User: What chemical problem does this site on the MoaD/ThiS family protein from Myxococcia pose for an antibody Fv?

Advisor: It mixes hydrophobic side chains with charged groups and loop backbone, so a binder must cover greasy patches without stranding polar atoms. All structures and binding effects here come from a model's predictions, not from measurement.

User: These are the sequences, numbered sequentially along each chain.

Target: MVRVEFASHLGRTLGVREARVEAGSVRELLRALSRTHGRPFDEAVRSCKVIVNGTNVAFLQGERTRLADGDEVVLLPPLAGG

Starting design and first baseline: VH: QVQLQQSRAELARPGASVKMSCKASGYTYTILQIQWVKQRPGQALEWIGYILIQYDYVKNNQKFKDKATLTADKSSSTAYMQLSSLTSDDSAVYYCARNIPRDMYWGQGTTLTVSS VL: DIVLTQSPAILSVTPGDSVSLSCRASQSIHNRLHWYQQRSHESPRLLITYTSRLASGIPSRFSGNGSGTDFTLNINSVETEDFGMYFCQQWLQSPFTFGGGTKLEIK

The two are predicted to dock like this:
Amino acid sequence: MVRVEFASHLGRTLGVREARVEAGSVRELLRALSRTHGRPFDEAVRSCKVIVNGTNVAFLQGERTRLADGDEVVLLPPLAGG
Amino acid sequence: QVQLQQSRAELARPGASVKMSCKASGYTYTILQIQWVKQRPGQALEWIGYILIQYDYVKNNQKFKDKATLTADKSSSTAYMQLSSLTSDDSAVYYCARNIPRDMYWGQGTTLTVSS
Amino acid sequence: DIVLTQSPAILSVTPGDSVSLSCRASQSIHNRLHWYQQRSHESPRLLITYTSRLASGIPSRFSGNGSGTDFTLNINSVETEDFGMYFCQQWLQSPFTFGGGTKLEIK
Repeated sequence: MVRVEFASHLGRTLGVREARVEAGSVRELLRALSRTHGRPFDEAVRSCKVIVNGTNVAFLQGERTRLADGDEVVLLPPLAGG
Repeated sequence: QVQLQQSRAELARPGASVKMSCKASGYTYTILQIQWVKQRPGQALEWIGYILIQYDYVKNNQKFKDKATLTADKSSSTAYMQLSSLTSDDSAVYYCARNIPRDMYWGQGTTLTVSS
Repeated sequence: DIVLTQSPAILSVTPGDSVSLSCRASQSIHNRLHWYQQRSHESPRLLITYTSRLASGIPSRFSGNGSGTDFTLNINSVETEDFGMYFCQQWLQSPFTFGGGTKLEIK
């Protein structure tokens, strides 16, 4: 199971701060979360950064980044200071 | 070219606090992740935590949750670590490091000596 | 916390020897392992990430292999600049713990 943290106001929007999800890639993870949370997640995630074990997936393989059991994924929404 | 410049060596008394810095220069990325690591003389490295400077997001090693406080100044691309309630066990070299694709840049280290 | 046990603690070799350094994890970390080199009086330097992927600028005489709990750093034909400390680090789960290190020293 991959451990997911919904950081900051994203957790309030979804009504949950954490989830455990079976997924082999970031793409699979995002699809699984979309199935569980629906449109509120789909809209919010477009502006989020995806952090895998402390690294932004933009510096990895993006959505193709592979995940293993025990990986820690943080979904970070944009800062409110804009 | 990315460089991490750490603040000067510190000498402190038991019970005091110190705050050390890690300034990133040669900025080329939108997200700055800075990790902090402790190394006592001749010993292994200990992971303290990381900060995502642009997001005020901190992940701490629970062992250090009451010892080390990680903060940052986004405008200067500088990360800070404050160590509190110092004891002789806090005497060590403290490194910051920045993880990037296929590489990692390390600061030169800040030596802290705690003595009475 | 995931414990990494490195062996041997000290490895004495002559330049030109080929060596293998071991890192064992207390639970599966898949391939989430870094290898570092630390020469005397220097900061650590990343050698390998994802168990086997060479970091930028690292000579091909360094290689890594393993998976799950058992990992190896190989140095083919040790050069004089290779003497120093070697650490493994797991980055599957925070805290991202380090092994105790192996000192590679000249015989």

What happens with heavy-chain Tyr29 to Val and Tyr57 to Asp, plus light-chain Ser94 to Ala?

Advisor: This variant is predicted to be strongly deleterious, with no reliable binding mode. In the baseline, Tyr29 in CDR-H1 rests on target Phe59, and Ser94 in CDR-L3 hydrogen-bonds to target Glu72. Tyr57 in CDR-H2 covers target Val74 and Leu76 and hydrogen-bonds to Glu5, which Asp might repel. No edit can be blamed individually.

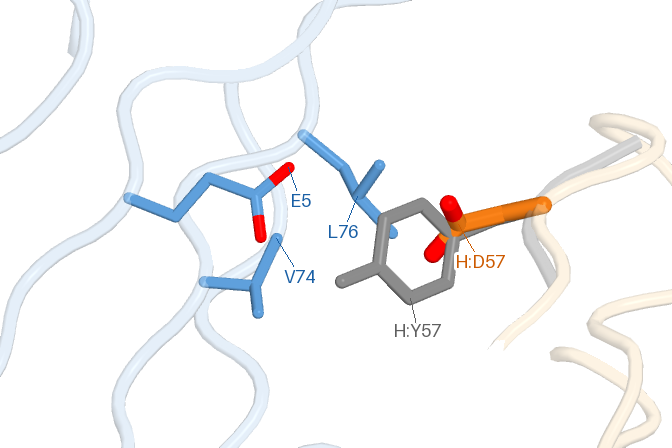
Heavy-chain Tyr57 to Asp, overlaid on the baseline pose near target Glu5, Val74 and Leu76, with the old side chain gray, the new orange and the target blue. Throughout, dashed lines are the polar contacts of just the one model drawn; the description keeps to bonds found in a majority of the models.

User: And heavy-chain Tyr29 to Leu and Lys59 to Asp, with light-chain Gln93 to Asp?

Advisor: The prediction is strongly deleterious, and placement is again uncertain. Lys59 in CDR-H2 normally forms a salt bridge with target Glu5, while Gln93 in CDR-L3 grazes target Glu72. Both aspartates would plausibly face like charges, and Tyr29's ring goes too.

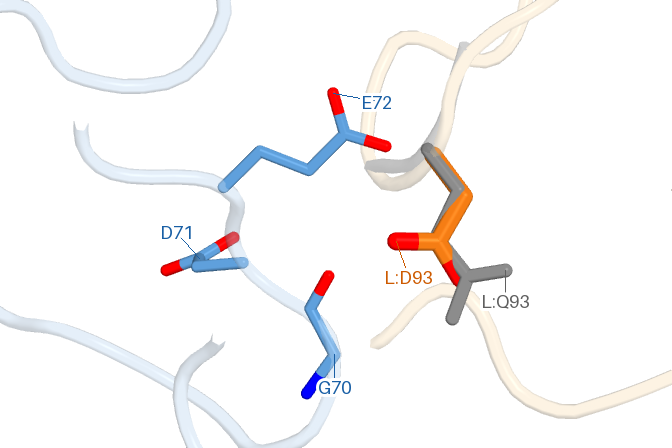
Light-chain Gln93 to Asp, overlaid on the baseline pose near target Gly70, Asp71 and Glu72.

User: What about heavy-chain Tyr29 to Gln, Lys59 to Tyr and Asn99 to His?

Advisor: These too are predicted to be strongly deleterious, yielding no trustworthy pose. They replace the ring on target Phe59, the charge paired with target Glu5, and the CDR-H3 amide bonded to target Thr55. Any of these could matter.

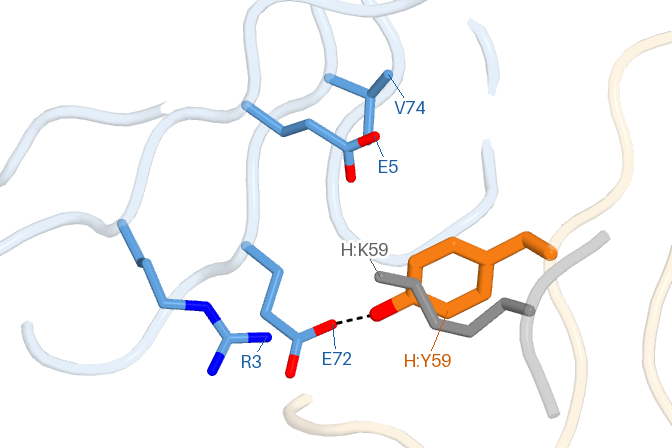
Heavy-chain Lys59 to Tyr, with target Arg3, Glu5, Glu72 and Val74.

User: Heavy-chain Gln54 to Trp and Tyr55 to Lys, with light-chain Arg53 to Tyr?

Advisor: A strongly deleterious effect is predicted, without a dependable pose. In CDR-H2, baseline Tyr55 lies against target Lys49, Leu76 and Leu79, so lysine may bring repulsion while covering the leucines poorly. Gln54 only brushes target Leu79, and Arg53 in CDR-L2 has no consistent contact.

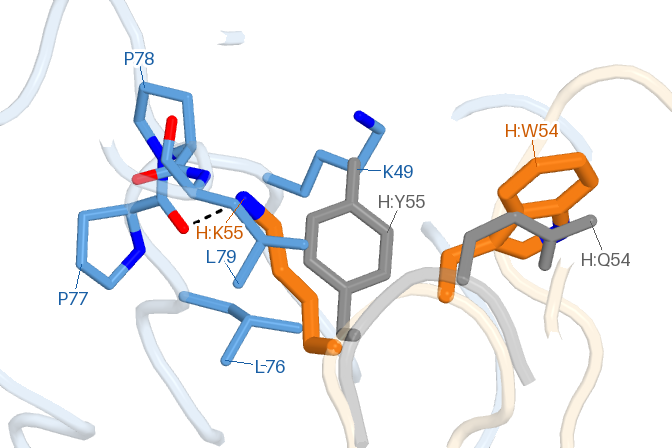
Heavy-chain Tyr55 to Lys and Gln54 to Trp, near target Lys49, Leu76 and Leu79.

User: Suppose heavy-chain Tyr55 to Lys comes with Tyr50 to Glu and Pro101 to Ser.

Advisor: That is also predicted to be strongly deleterious, with docking unresolved. Besides Tyr55's packing, it gives up Tyr50 in CDR-H2 against target Gly54 and Pro101 in CDR-H3 against target Phe59. Lys55 is a repeated suspect, though never tested alone.

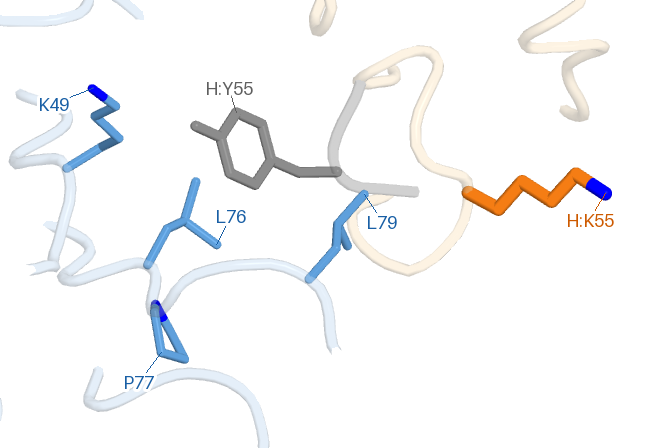
Heavy-chain Tyr55 to Lys, overlaid on the baseline pose near target Lys49, Leu76 and Leu79.

User: What does light-chain Ser94 to Val do?

Advisor: It is predicted to be neutral, so the baseline stays. Both hydrogen bonds to target Glu72 disappear. However, heavy-chain Lys59 gains a salt bridge to that glutamate and light-chain His30 packs against target Asp69, which may compensate.

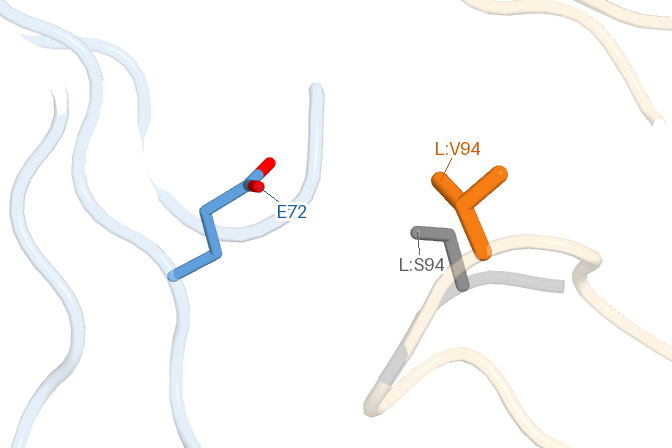
Light-chain Ser94 to Val, with target Glu72.

User: And light-chain Tyr50 to Asp?

Advisor: This single edit is predicted to be strongly deleterious. The CDR-L2 tyrosine only skims target Leu60, and aspartate makes no lasting contact. So small a contact change does not explain the drop.

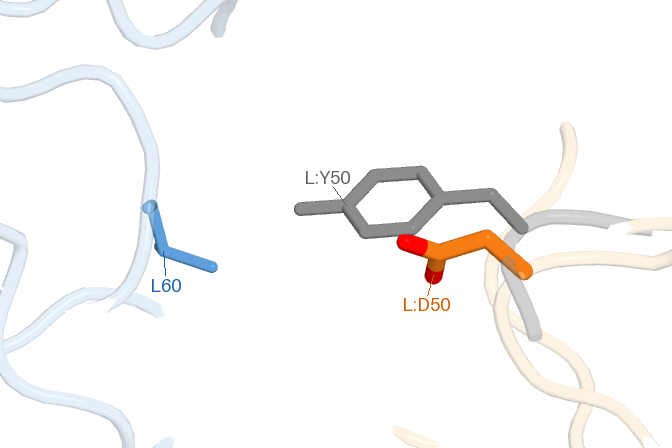
Light-chain Tyr50 to Asp, with target Leu60.

User: Light-chain Arg32 to Asn?

Advisor: Strongly deleterious is the prediction, and no convincing pose remains. From CDR-L1, Arg32 forms a salt bridge with target Asp71 and hydrogen-bonds to the backbone of target Arg66. Asparagine is shorter and uncharged, suggesting that reach, charge or both matter.

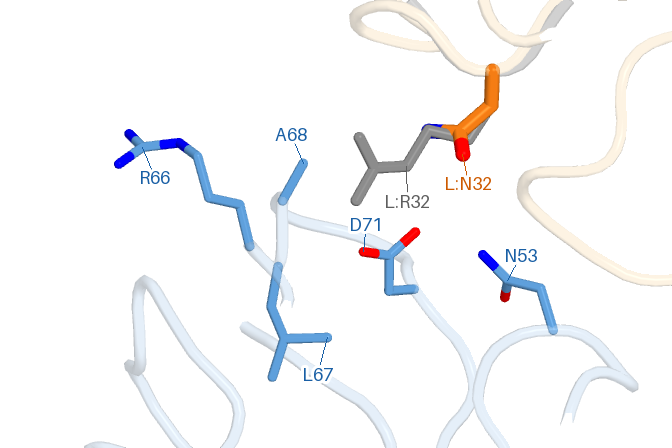
Light-chain Arg32 to Asn, overlaid on the baseline pose near target Arg66 and Asp71.

User: How about light-chain Phe96 to Tyr?

Advisor: It is predicted to be beneficial and becomes the baseline. In CDR-L3, phenylalanine's packing against target Asn53 gives way to light contacts with Asn53, Gly54 and Glu72, while light-chain Gln93 now packs against target Glu72. A ring with a polar group may suit these polar surroundings.

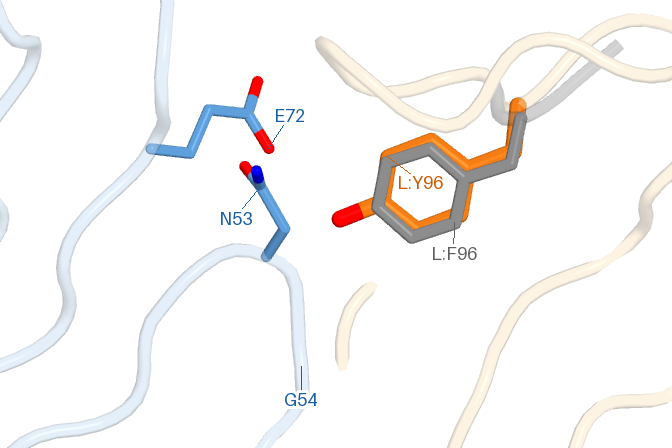
Light-chain Phe96 to Tyr, with target Asn53, Gly54 and Glu72.

User: Next, heavy-chain Gln33 to Asn and Pro101 to Asn, with light-chain Tyr96 to Trp?

Advisor: Together they are predicted to be beneficial, and all three enter the baseline. Trp96 packs against target Asn53 and Gly54, although Gln93's packing is lost. Asn33 in CDR-H1 keeps the hydrogen bond to target Gly54's backbone, and position 101 still just grazes target Phe59. The broader ring may help, but the credit cannot be divided.

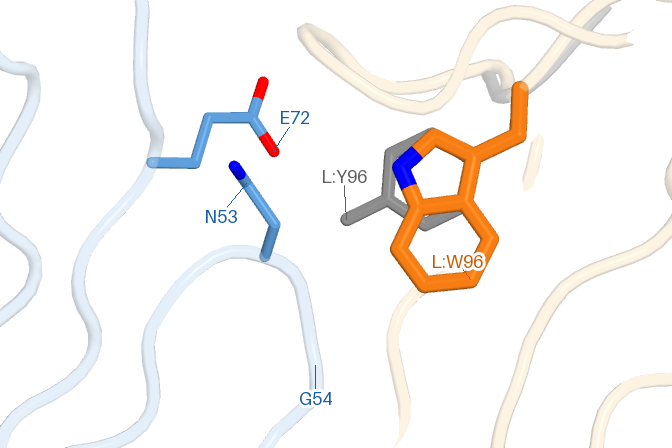
Light-chain Tyr96 to Trp, with target Asn53, Gly54 and Glu72.

User: What of heavy-chain Ile31 to Val, Tyr57 to Phe and Asn99 to Gln?

Advisor: The combination is predicted to be deleterious. Phe57 still covers target Val74 and Leu76, but loses Ala7 and Glu5, including the hydrogen bond, so the missing hydroxyl is a plausible cause. Position 31 in CDR-H1 shifts from target Lys49 and Asn56 to Phe59. Neither amide at 99 holds a contact now.

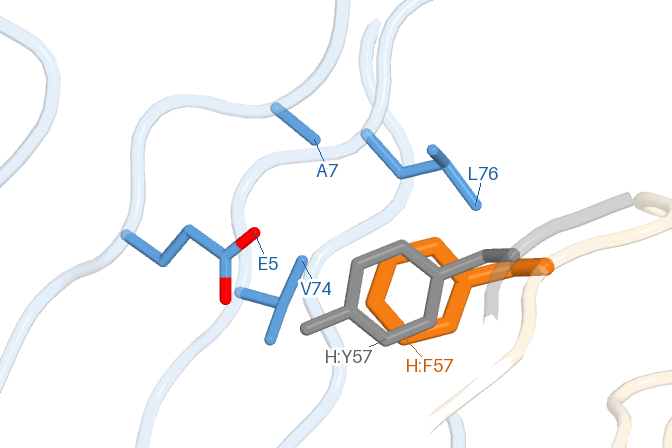
Heavy-chain Tyr57 to Phe, with target Glu5, Ala7, Val74 and Leu76.

User: Heavy-chain Tyr50 to Arg and Lys59 to Arg, plus light-chain Leu92 to Glu?

Advisor: This variant is predicted to be strongly deleterious, and it docks differently. Both arginines pair with target Glu5, but Arg59 also nears the like charge of target Arg17. Tyr50's packing on target Gly54 goes, and position 92 in CDR-L3 leaves target Gly70 and Asp71, forming a salt bridge with Arg20. The new ion pairs apparently cannot replace the original fit.

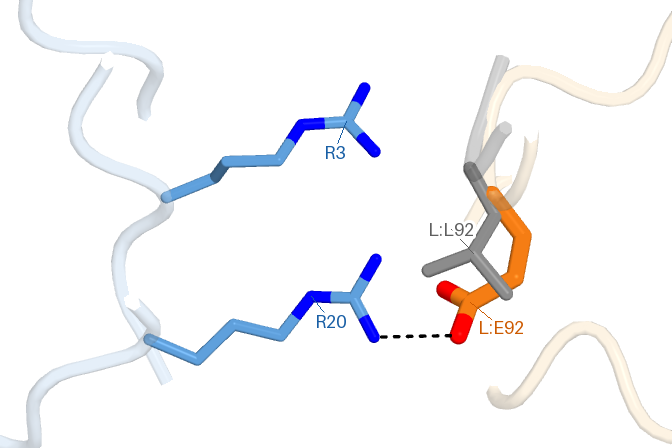
Light-chain Leu92 to Glu near target Arg3 and Arg20, with the old binder overlaid on the new pose.

User: And heavy-chain Ile31 to Val with light-chain Trp91 to Phe and Ser94 to Thr?

Advisor: A beneficial effect is predicted, making this the baseline. Val31 keeps target Lys49 and Asn56 and adds Ile51. Thr94 preserves both hydrogen bonds to target Glu72, while Phe91 in CDR-L3 touches target Asn53 more lightly than tryptophan does. Val31 also appears in a deleterious variant, so its value may depend on its companions.

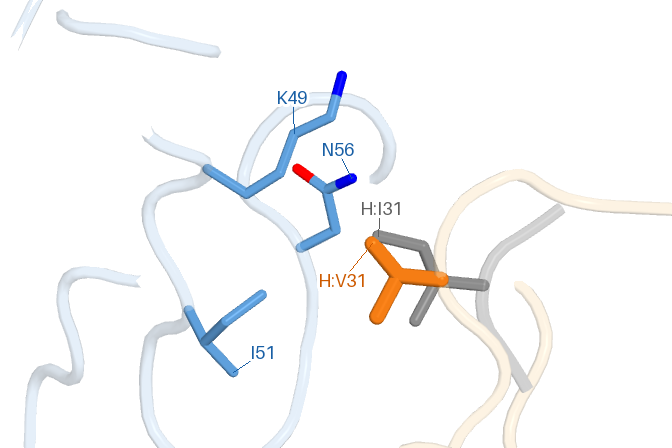
Heavy-chain Ile31 to Val, with target Lys49, Ile51 and Asn56.

User: What about heavy-chain Tyr29 to Trp and Tyr57 to Leu, with light-chain Leu92 to Tyr?

Advisor: The set is predicted to be strongly deleterious. Trp29 loses target Phe59, and Leu57 trades tyrosine's hydrogen bond and packing for glancing contacts. Heavy-chain Val31, Leu52 and Tyr55 also lose contacts. Gains, including hydrogen bonds from Tyr92 to target Asp69's backbone and Tyr55 to target Pro77's, seem insufficient.

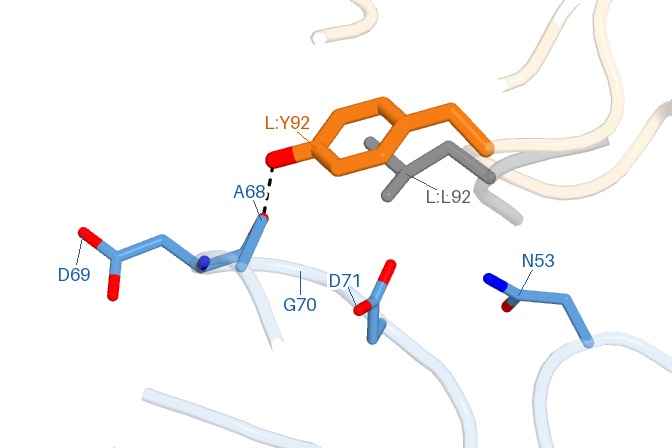
Light-chain Leu92 to Tyr, near target Asp69, Gly70 and Asp71.

User: Heavy-chain Leu52 to Thr, with light-chain Arg32 to Trp and Tyr50 to Arg?

Advisor: They are predicted to be strongly deleterious, leaving no credible pose. Baseline Leu52 in CDR-H2 packs against target Ile51, Arg32 pairs with target Asp71, and Tyr50 skims target Leu60. Both light-chain positions are also sensitive when edited alone, so either could contribute.

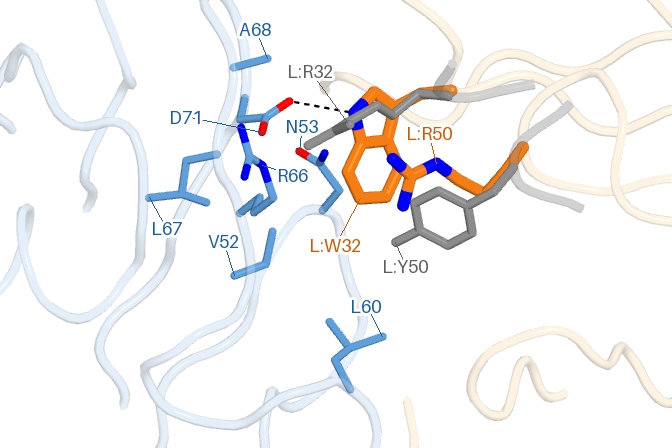
Light-chain Arg32 to Trp and Tyr50 to Arg, near target Leu60, Arg66 and Asp71.

User: Which design is best overall?

Advisor: The one carrying heavy-chain Val31, Asn33 and Asn101 with light-chain Phe91, Thr94 and Trp96. It is predicted to bind far better than the start, with a confidently modelled interface.

Final design: VH: QVQLQQSRAELARPGASVKMSCKASGYTYTVLNIQWVKQRPGQALEWIGYILIQYDYVKNNQKFKDKATLTADKSSSTAYMQLSSLTSDDSAVYYCARNINRDMYWGQGTTLTVSS VL: DIVLTQSPAILSVTPGDSVSLSCRASQSIHNRLHWYQQRSHESPRLLITYTSRLASGIPSRFSGNGSGTDFTLNINSVETEDFGMYFCQQFLQTPWTFGGGTKLEIK

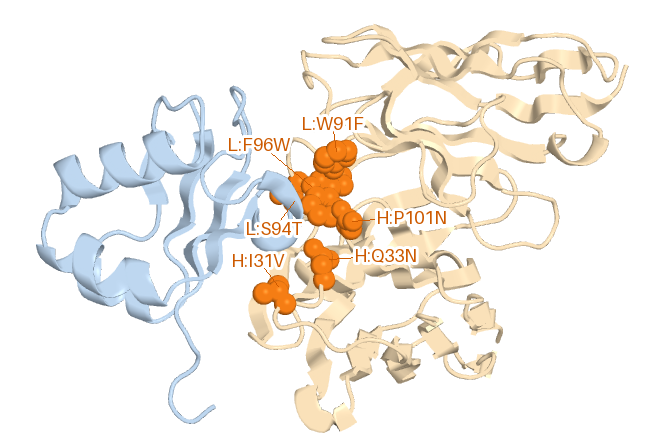
The final complex, with the target pale blue, the binder pale orange and side chains differing from the start as orange spheres.

User: So what does this target want from a binder?

Advisor: On the heavy chain, the predictions favor tyrosines: Tyr29 on target Phe59, Tyr50 on Gly54, Tyr55 on Lys49 and Leu76, and Tyr57 covering Val74 and Leu76 while hydrogen-bonding to Glu5. Aliphatic Val31 and Leu52 meet target Ile51, Asn33 bonds to target Gly54's backbone, and Lys59 pairs with target Glu5. This evidence comes from combined edits.

On the light chain, they favor Arg32 against target Asp71, Leu92 over target Gly70 and Asp71, His30 along target Ala68 and Asp69, and a large ring with a polar group at 96 over target Asn53 and Gly54. Thr94 bonds to target Glu72, though valine is tolerated there.

They disfavor replacing light-chain Arg32 or Tyr50 and, less certainly, removing heavy-chain Tyr57's hydroxyl, placing acids beside target Glu5 or Glu72, or setting lysine against target Lys49.